# Substitutions in a minibinder designed against TsaE

The starting design was an 84-residue helical minibinder that laid its second helix across the tRNA threonylcarbamoyladenosine biosynthesis protein TsaE from a Thermoleophilia bacterium.

Target sequence: MDAAHGSMTLRTLDETAMLGRALAEVLARGDLVLLRGEVGAGKTTLVRAVARGLGIADPIVSPTYLLAQRYQGRHPLLHIDAYRLSGADDEELGLLLDDAPDAVTMVEWPDALSAGLPPAQMAITIEILDSRERLLRFTSRPSRLTDLERHLGDLRDRYVHAAAERGGDT

Starting design: MTVDWDEALRRAEGDEQLQLDLLTARMYAEDVRRGELPPEKAIPLDSAEKLYGRLAERFPEYAPFFRGMIEVFRRLDEEKRAAQ

Modelled complex:
Amino acid sequence: MDAAHGSMTLRTLDETAMLGRALAEVLARGDLVLLRGEVGAGKTTLVRAVARGLGIADPIVSPTYLLAQRYQGRHPLLHIDAYRLSGADDEELGLLLDDAPDAVTMVEWPDALSAGLPPAQMAITIEILDSRERLLRFTSRPSRLTDLERHLGDLRDRYVHAAAERGGDT
Amino acid sequence: MTVDWDEALRRAEGDEQLQLDLLTARMYAEDVRRGELPPEKAIPLDSAEKLYGRLAERFPEYAPFFRGMIEVFRRLDEEKRAAQ
């Protein structure tokens, strides 16, 4: 059970969008991602960004009433919000997770679950630093963090170059 | 026709999902401009139709561009199906 740790800060929705696209490139069917953070930390915003990176055009809303929502993209996305789960929901969650091998699964509030989850591919904790800035802490297998950093770097280079070309010294 | 992405994003202030739609569309537009959008990275065609249809409704002055992007994804979908 080897894990690597990483961190980054996000200040703009543009940065979140690039992270979501990079995550969509490194996550695969069967991957479980755990999202921790207080209310308003940006967990659902990150799910939206990943969904867009997976090519999901549907509006992403919290599945609080329904426990979970499934979306179709390059990979299916299963979005679970465990905040309101009770012990009575364990059987329903078991059925949903039977589909997890065919989906990228993102779980908000994972510590609310009474039953253990399968090993997660990645866990992300979002800390509020101030009104605009978030600190994200990653725990993942080392190869996934390396891949994530590479894809994010490529996106930053691509996006920064395009902006510089349009706003350059001409 | 090009999209003034900064102006469109200003008009989308307060609508996070629309802002993410625009940012996603801008990234795909850059991918197409660079010739770097292979079939395996293309989103499903019905998703492209929803995304760009919604953007064309909200930004009618850019509708030809967004419909053109649907045709790009249609061609990529045909390539993907032919390779299977």

Binder Leu20, Leu23 and Met27 lined a target helix bearing Leu13, Ala17 and Arg21, while acidic binder residues paired with surrounding arginines. The binder's third helix met the target loop from Gly55 to Asp58.

All structures were computer models, and effects on binding were predicted from them rather than measured. Each design was compared with its parent, the best design up to that point.

## The face of helix 2

Substituting binder methionine 27 to leucine made the modelled interaction much weaker. Met27 had rested against target Ala17 and Arg21, and the variant could not be placed reliably. Leucine is also hydrophobic, but its shorter, branched side chain may have fitted this surface poorly.

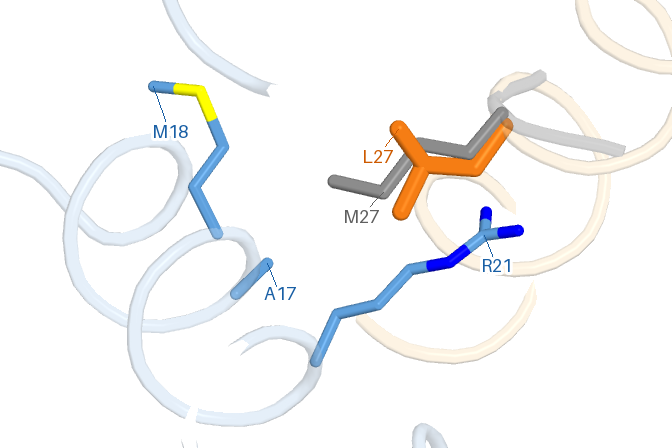
Methionine 27 to leucine, overlaid on the parent's pose near target Ala17, Met18 and Arg21, with the old side chain gray, the new one orange and target residues blue. These views use one predicted model apiece and draw its polar contacts as dashes; the text goes by what most predictions agree on, which may be fewer bonds.

A design combining arginine 26 to asparagine with methionine 27 to tyrosine was predicted to bind far worse. Binder Arg26 had formed a salt bridge with target Asp14 and a hydrogen bond with Tyr159. Asparagine lacks that charge and reach, and tyrosine is bulkier than methionine. No dependable pose emerged, and neither substitution could be blamed individually.

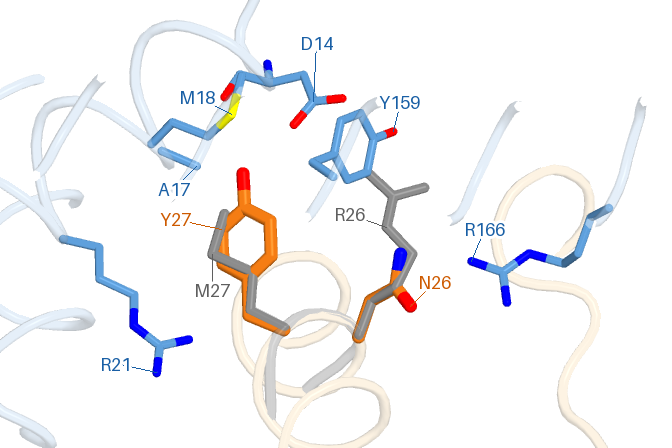
Arginine 26 to asparagine and methionine 27 to tyrosine, overlaid on the parent's pose near target Asp14, Ala17, Arg21 and Tyr159.

Predicted binding was also sharply reduced by glutamate 16 to tyrosine together with leucine 23 to histidine. Binder Glu16 had engaged target Leu13, Thr45 and Arg48, while Leu23 had covered Leu13, Asp14 and Ala17. The variant's placement was uncertain; a large ring at 16, a polar ring on the hydrophobic patch, or both may have interfered.

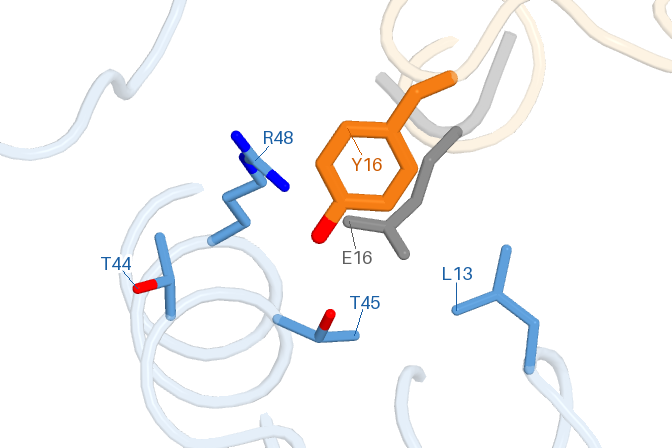
Glutamate 16 to tyrosine, overlaid on the parent's pose near target Leu13, Thr45 and Arg48.

## Target Arg52 and the adjoining loop

Changing arginine 54 to glycine in helix 3 gave a much poorer predicted binder. Despite lying near the positive target Arg52, binder Arg54 had hydrogen-bonded to the backbone of Ala57. Glycine offers no side chain for that bond and tends to loosen helices, which may explain why no convincing pose was found.

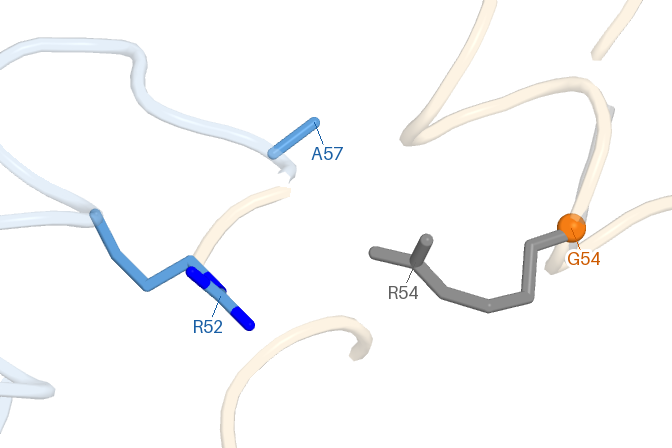
Arginine 54 to glycine, overlaid on the parent's pose near target Arg52 and Ala57.

With glutamine 17 to aspartate, the modelled interaction became much stronger. Binder Gln17 had touched target Arg48, Pro59 and Ile60, with hydrogen bonds to Arg52 and the Ile60 backbone. Asp17 exchanged these contacts for salt bridges with Arg48 and Arg52, suggesting that this basic site preferred a negative charge to a neutral amide. This design became the parent.

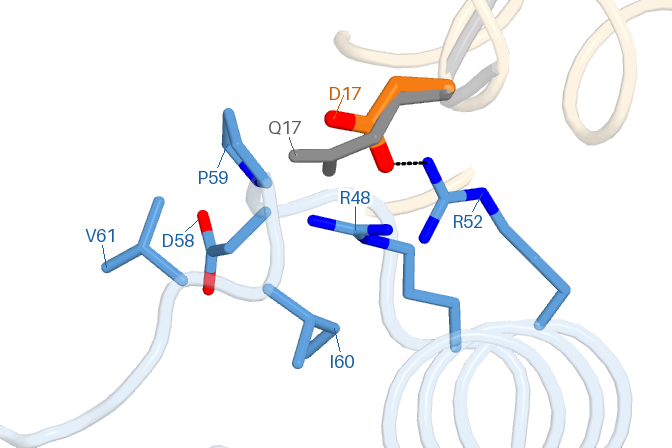
Glutamine 17 to aspartate, with target Arg48, Arg52, Pro59 and Ile60.

Serine 47 to aspartate was predicted to be neutral. Binder Ser47 had hydrogen-bonded to the target backbone at Gly55, whereas Asp47 bonded to it at Ala57 and lay along Gly55 to Ala57. Repulsion from nearby target Asp58 may have offset the broader contact, and serine was retained.

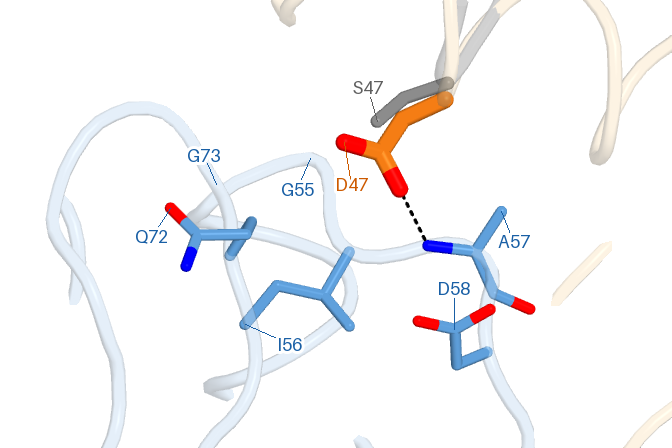
Serine 47 to aspartate, beside target Gly55, Ile56, Ala57 and Asp58.

## The N-terminus and the start of helix 2

Predicted binding was essentially unchanged by threonine 2 to asparagine. Neither residue made lasting contact with the target from this terminal loop of the binder, and the substitution was not kept.

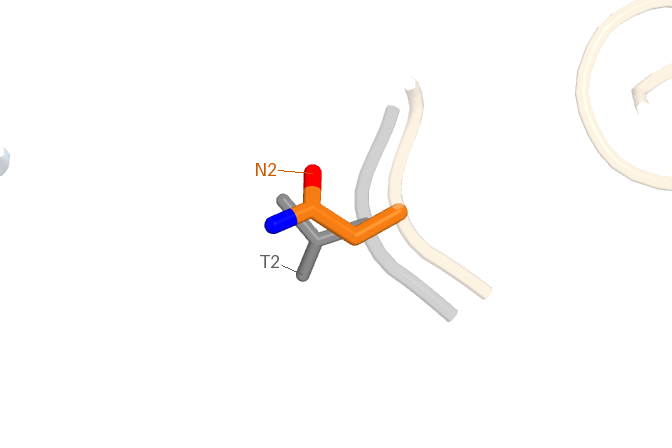
Threonine 2 to asparagine, with no target residue near enough to show.

Pairing glutamate 16 to aspartate with lysine 41 to aspartate was predicted to be strongly deleterious. The shorter binder Asp16 only grazed target Leu13 and Thr45 and lost the Arg48 salt bridge. In the loop after helix 2, Lys41 had shared a backbone hydrogen bond with target Arg74, whereas Asp41 sat near the similarly charged target Glu25. Either change could have contributed.

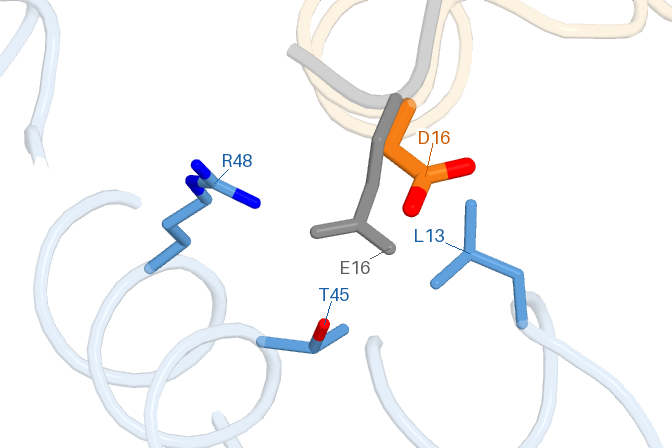
Glutamate 16 to aspartate, with target Leu13, Thr45 and Arg48.

Glutamate 16 to valine, made alone, left the modelled interaction about as strong as before. Binder Val16 kept contact with target Leu13 but not with Thr45 or Arg48. Around target Arg52, binder Leu20 gained contact and Asp17 gained a backbone hydrogen bond, while Thr24 lost contact. The polar contacts of Glu16 therefore appeared dispensable, although the parent was retained.

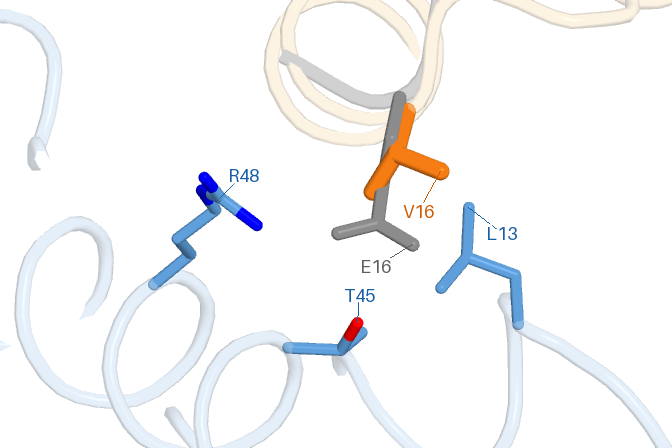
Glutamate 16 to valine, with target Leu13, Thr45 and Arg48.

## The target surface from Arg52 to Ala57

The design carrying arginine 54 to methionine was predicted to bind worse. Binder Met54 avoided the charge repulsion with target Arg52 but made no persistent target contact. Together with the glycine result, this suggested that the hydrogen bond to the Ala57 backbone outweighed that repulsion.

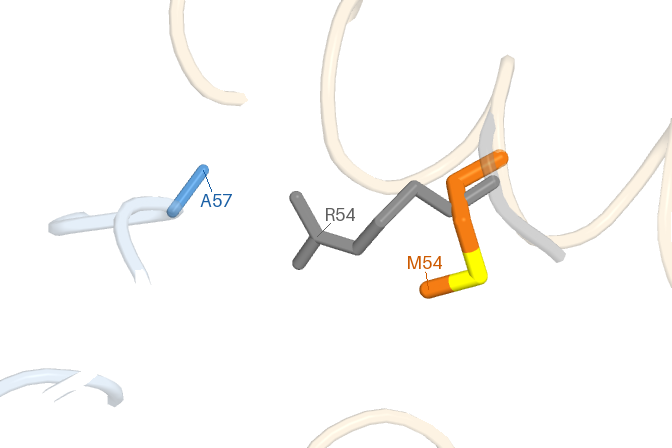
Arginine 54 to methionine, near target Ala57.

Proline 38 to threonine combined with isoleucine 43 to methionine improved predicted binding. Both lay in the binder loop between helices 2 and 3. Position 38 stayed clear of the target, and Met43 rested on target Gly55 as isoleucine had. Binder Pro44 now also reached Gly55, while Thr24 lost contact with target Arg52. The loop may have settled more closely, but neither substitution could be credited alone. Both were carried into the new parent.

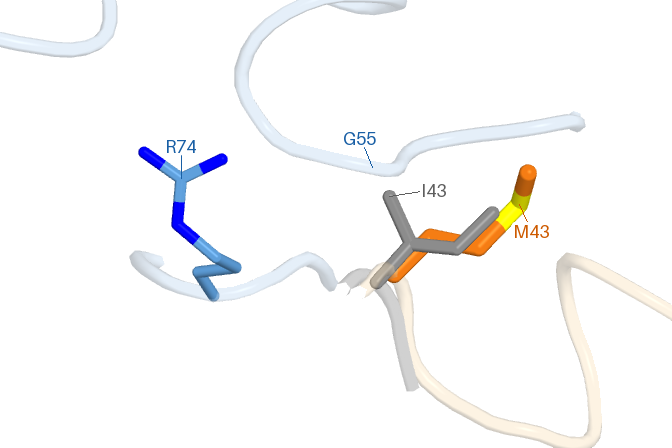
Isoleucine 43 to methionine, with target Gly55 and Arg74.

The modelled interaction weakened when aspartate 21 was changed to glutamine. Binder Gln21 still touched target Arg52 but could not keep the salt bridge. Binder Asp17 also lost its bridge to Arg48, and Pro44 left Gly55. Added contacts from binder Leu20 and Thr24 apparently did not compensate for the lost charge pairing.

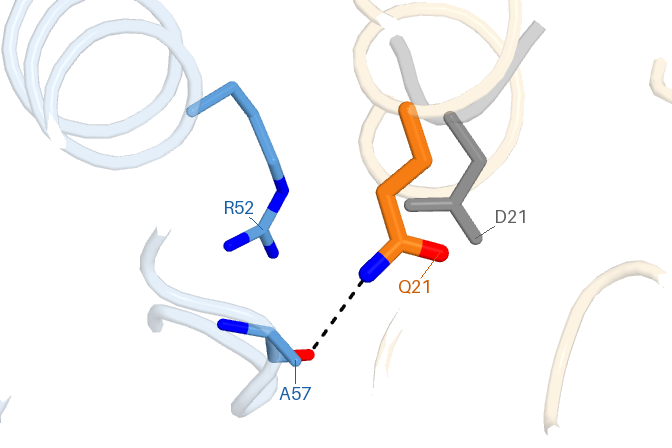
Aspartate 21 to glutamine, with target Arg52 and Ala57.

## Charged positions around the interface

Glutamate 30 to leucine made little difference to predicted binding. Binder Glu30 had contacted target Tyr159 and paired with Arg166, whereas Leu30 lay against Arg158 and Ala162. Binder Arg26 gained contact with Tyr159 as Met27 lost a backbone hydrogen bond to it. Nonpolar contact seemed to replace the salt bridge about evenly, and glutamate stayed.

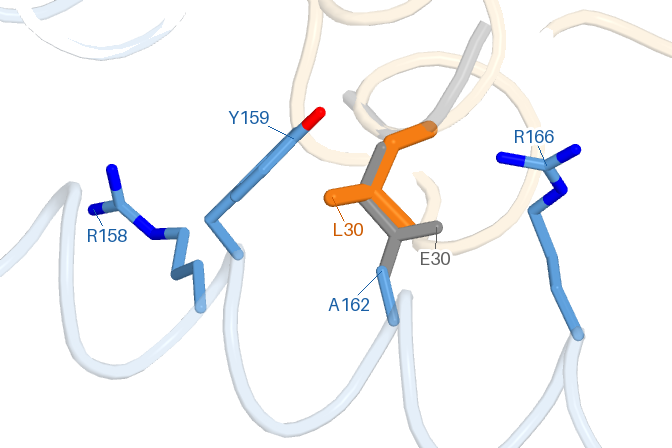
Glutamate 30 to leucine, with target Arg158, Tyr159, Ala162 and Arg166.

For lysine 50 to glutamine, the predicted effect was neutral. The salt bridge from binder Lys50 to target Asp58 gave way to contact with Ala57, and binder Thr24 again touched target Arg52. The bridge apparently contributed little that could not be replaced. The parent was unchanged.

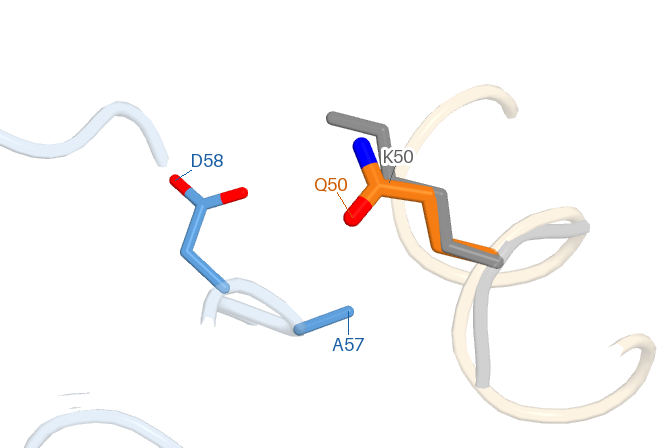
Lysine 50 to glutamine, with target Ala57 and Asp58.

Glutamate 36 to aspartate gave an equivalent predicted binder and was not adopted. Both acids paired with target Arg158, perhaps because the binder loop and the long arginine could absorb the difference in length.

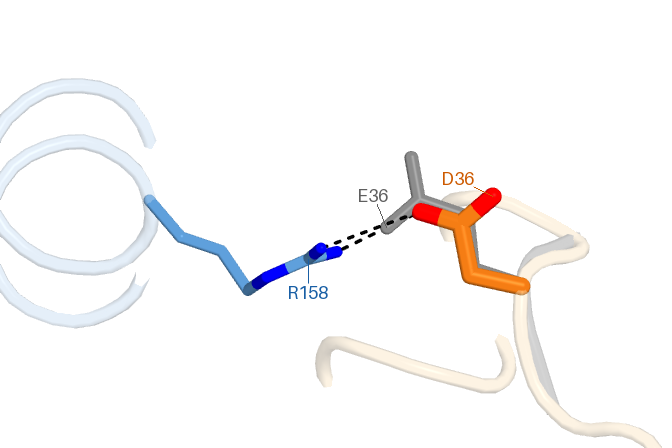
Glutamate 36 to aspartate, with target Arg158.

Glutamate 16 to arginine together with aspartate 21 to glutamine greatly reduced predicted binding. The binder adopted a different pose, in which Arg16 paired with target Asp99, touched Arg70 and hydrogen-bonded to the Leu95 backbone, while Gln21 was out of contact. Gln21 had already been unfavorable alone, and a positive charge facing target Arg48 may have further disfavored the original pose.

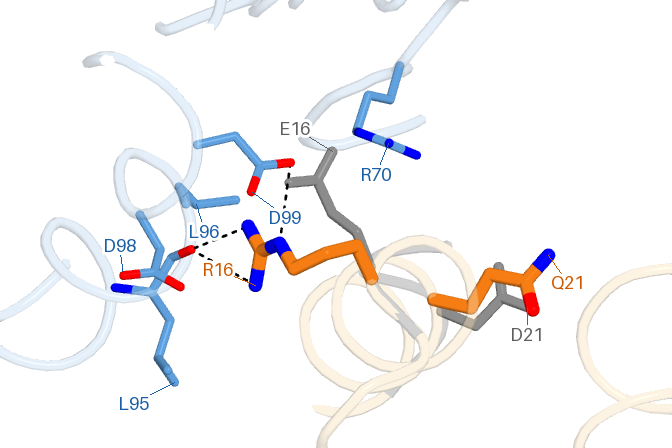
Glutamate 16 to arginine and aspartate 21 to glutamine, with the parent overlaid on the new pose near target Arg70, Leu95 and Asp99.

## The complete interface

The best design carried glutamine 17 to aspartate, proline 38 to threonine and isoleucine 43 to methionine. It was predicted to bind far better than the starting design, and its interface was modelled with confidence.

Final design: MTVDWDEALRRAEGDEDLQLDLLTARMYAEDVRRGELTPEKAMPLDSAEKLYGRLAERFPEYAPFFRGMIEVFRRLDEEKRAAQ

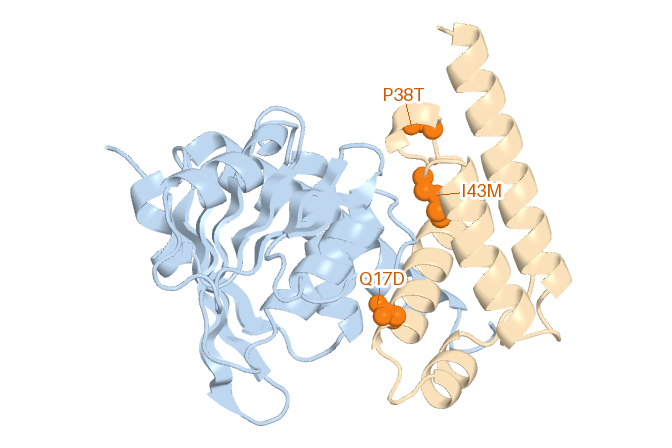
The final complex, with the target pale blue, the binder pale orange and the substituted side chains as orange spheres.

The predictions favored a hydrophobic strip of binder Leu20, Leu23 and Met27 against target Leu13, Ala17 and their neighbors, with methionine preferred to leucine at 27. Beside it, they favored aspartates at binder positions 17 and 21 facing target Arg48 and Arg52. At the target loop, they favored Arg54 bonding to the Ala57 backbone, and the Thr38 and Met43 pair, with Met43 against Gly55. Binder Arg26 and Asp31 supplied further salt bridges, but neither was tested alone.

Binder positions 30, 36, 47 and 50 tolerated the alternatives tried. Position 16 accepted glutamate or valine, while tyrosine, aspartate and arginine appeared there only in unfavorable double substitutions. Above all, the predictions argued against replacing Met27, leaving position 17 or 21 uncharged, or removing the hydrogen-bonding side chain at 54.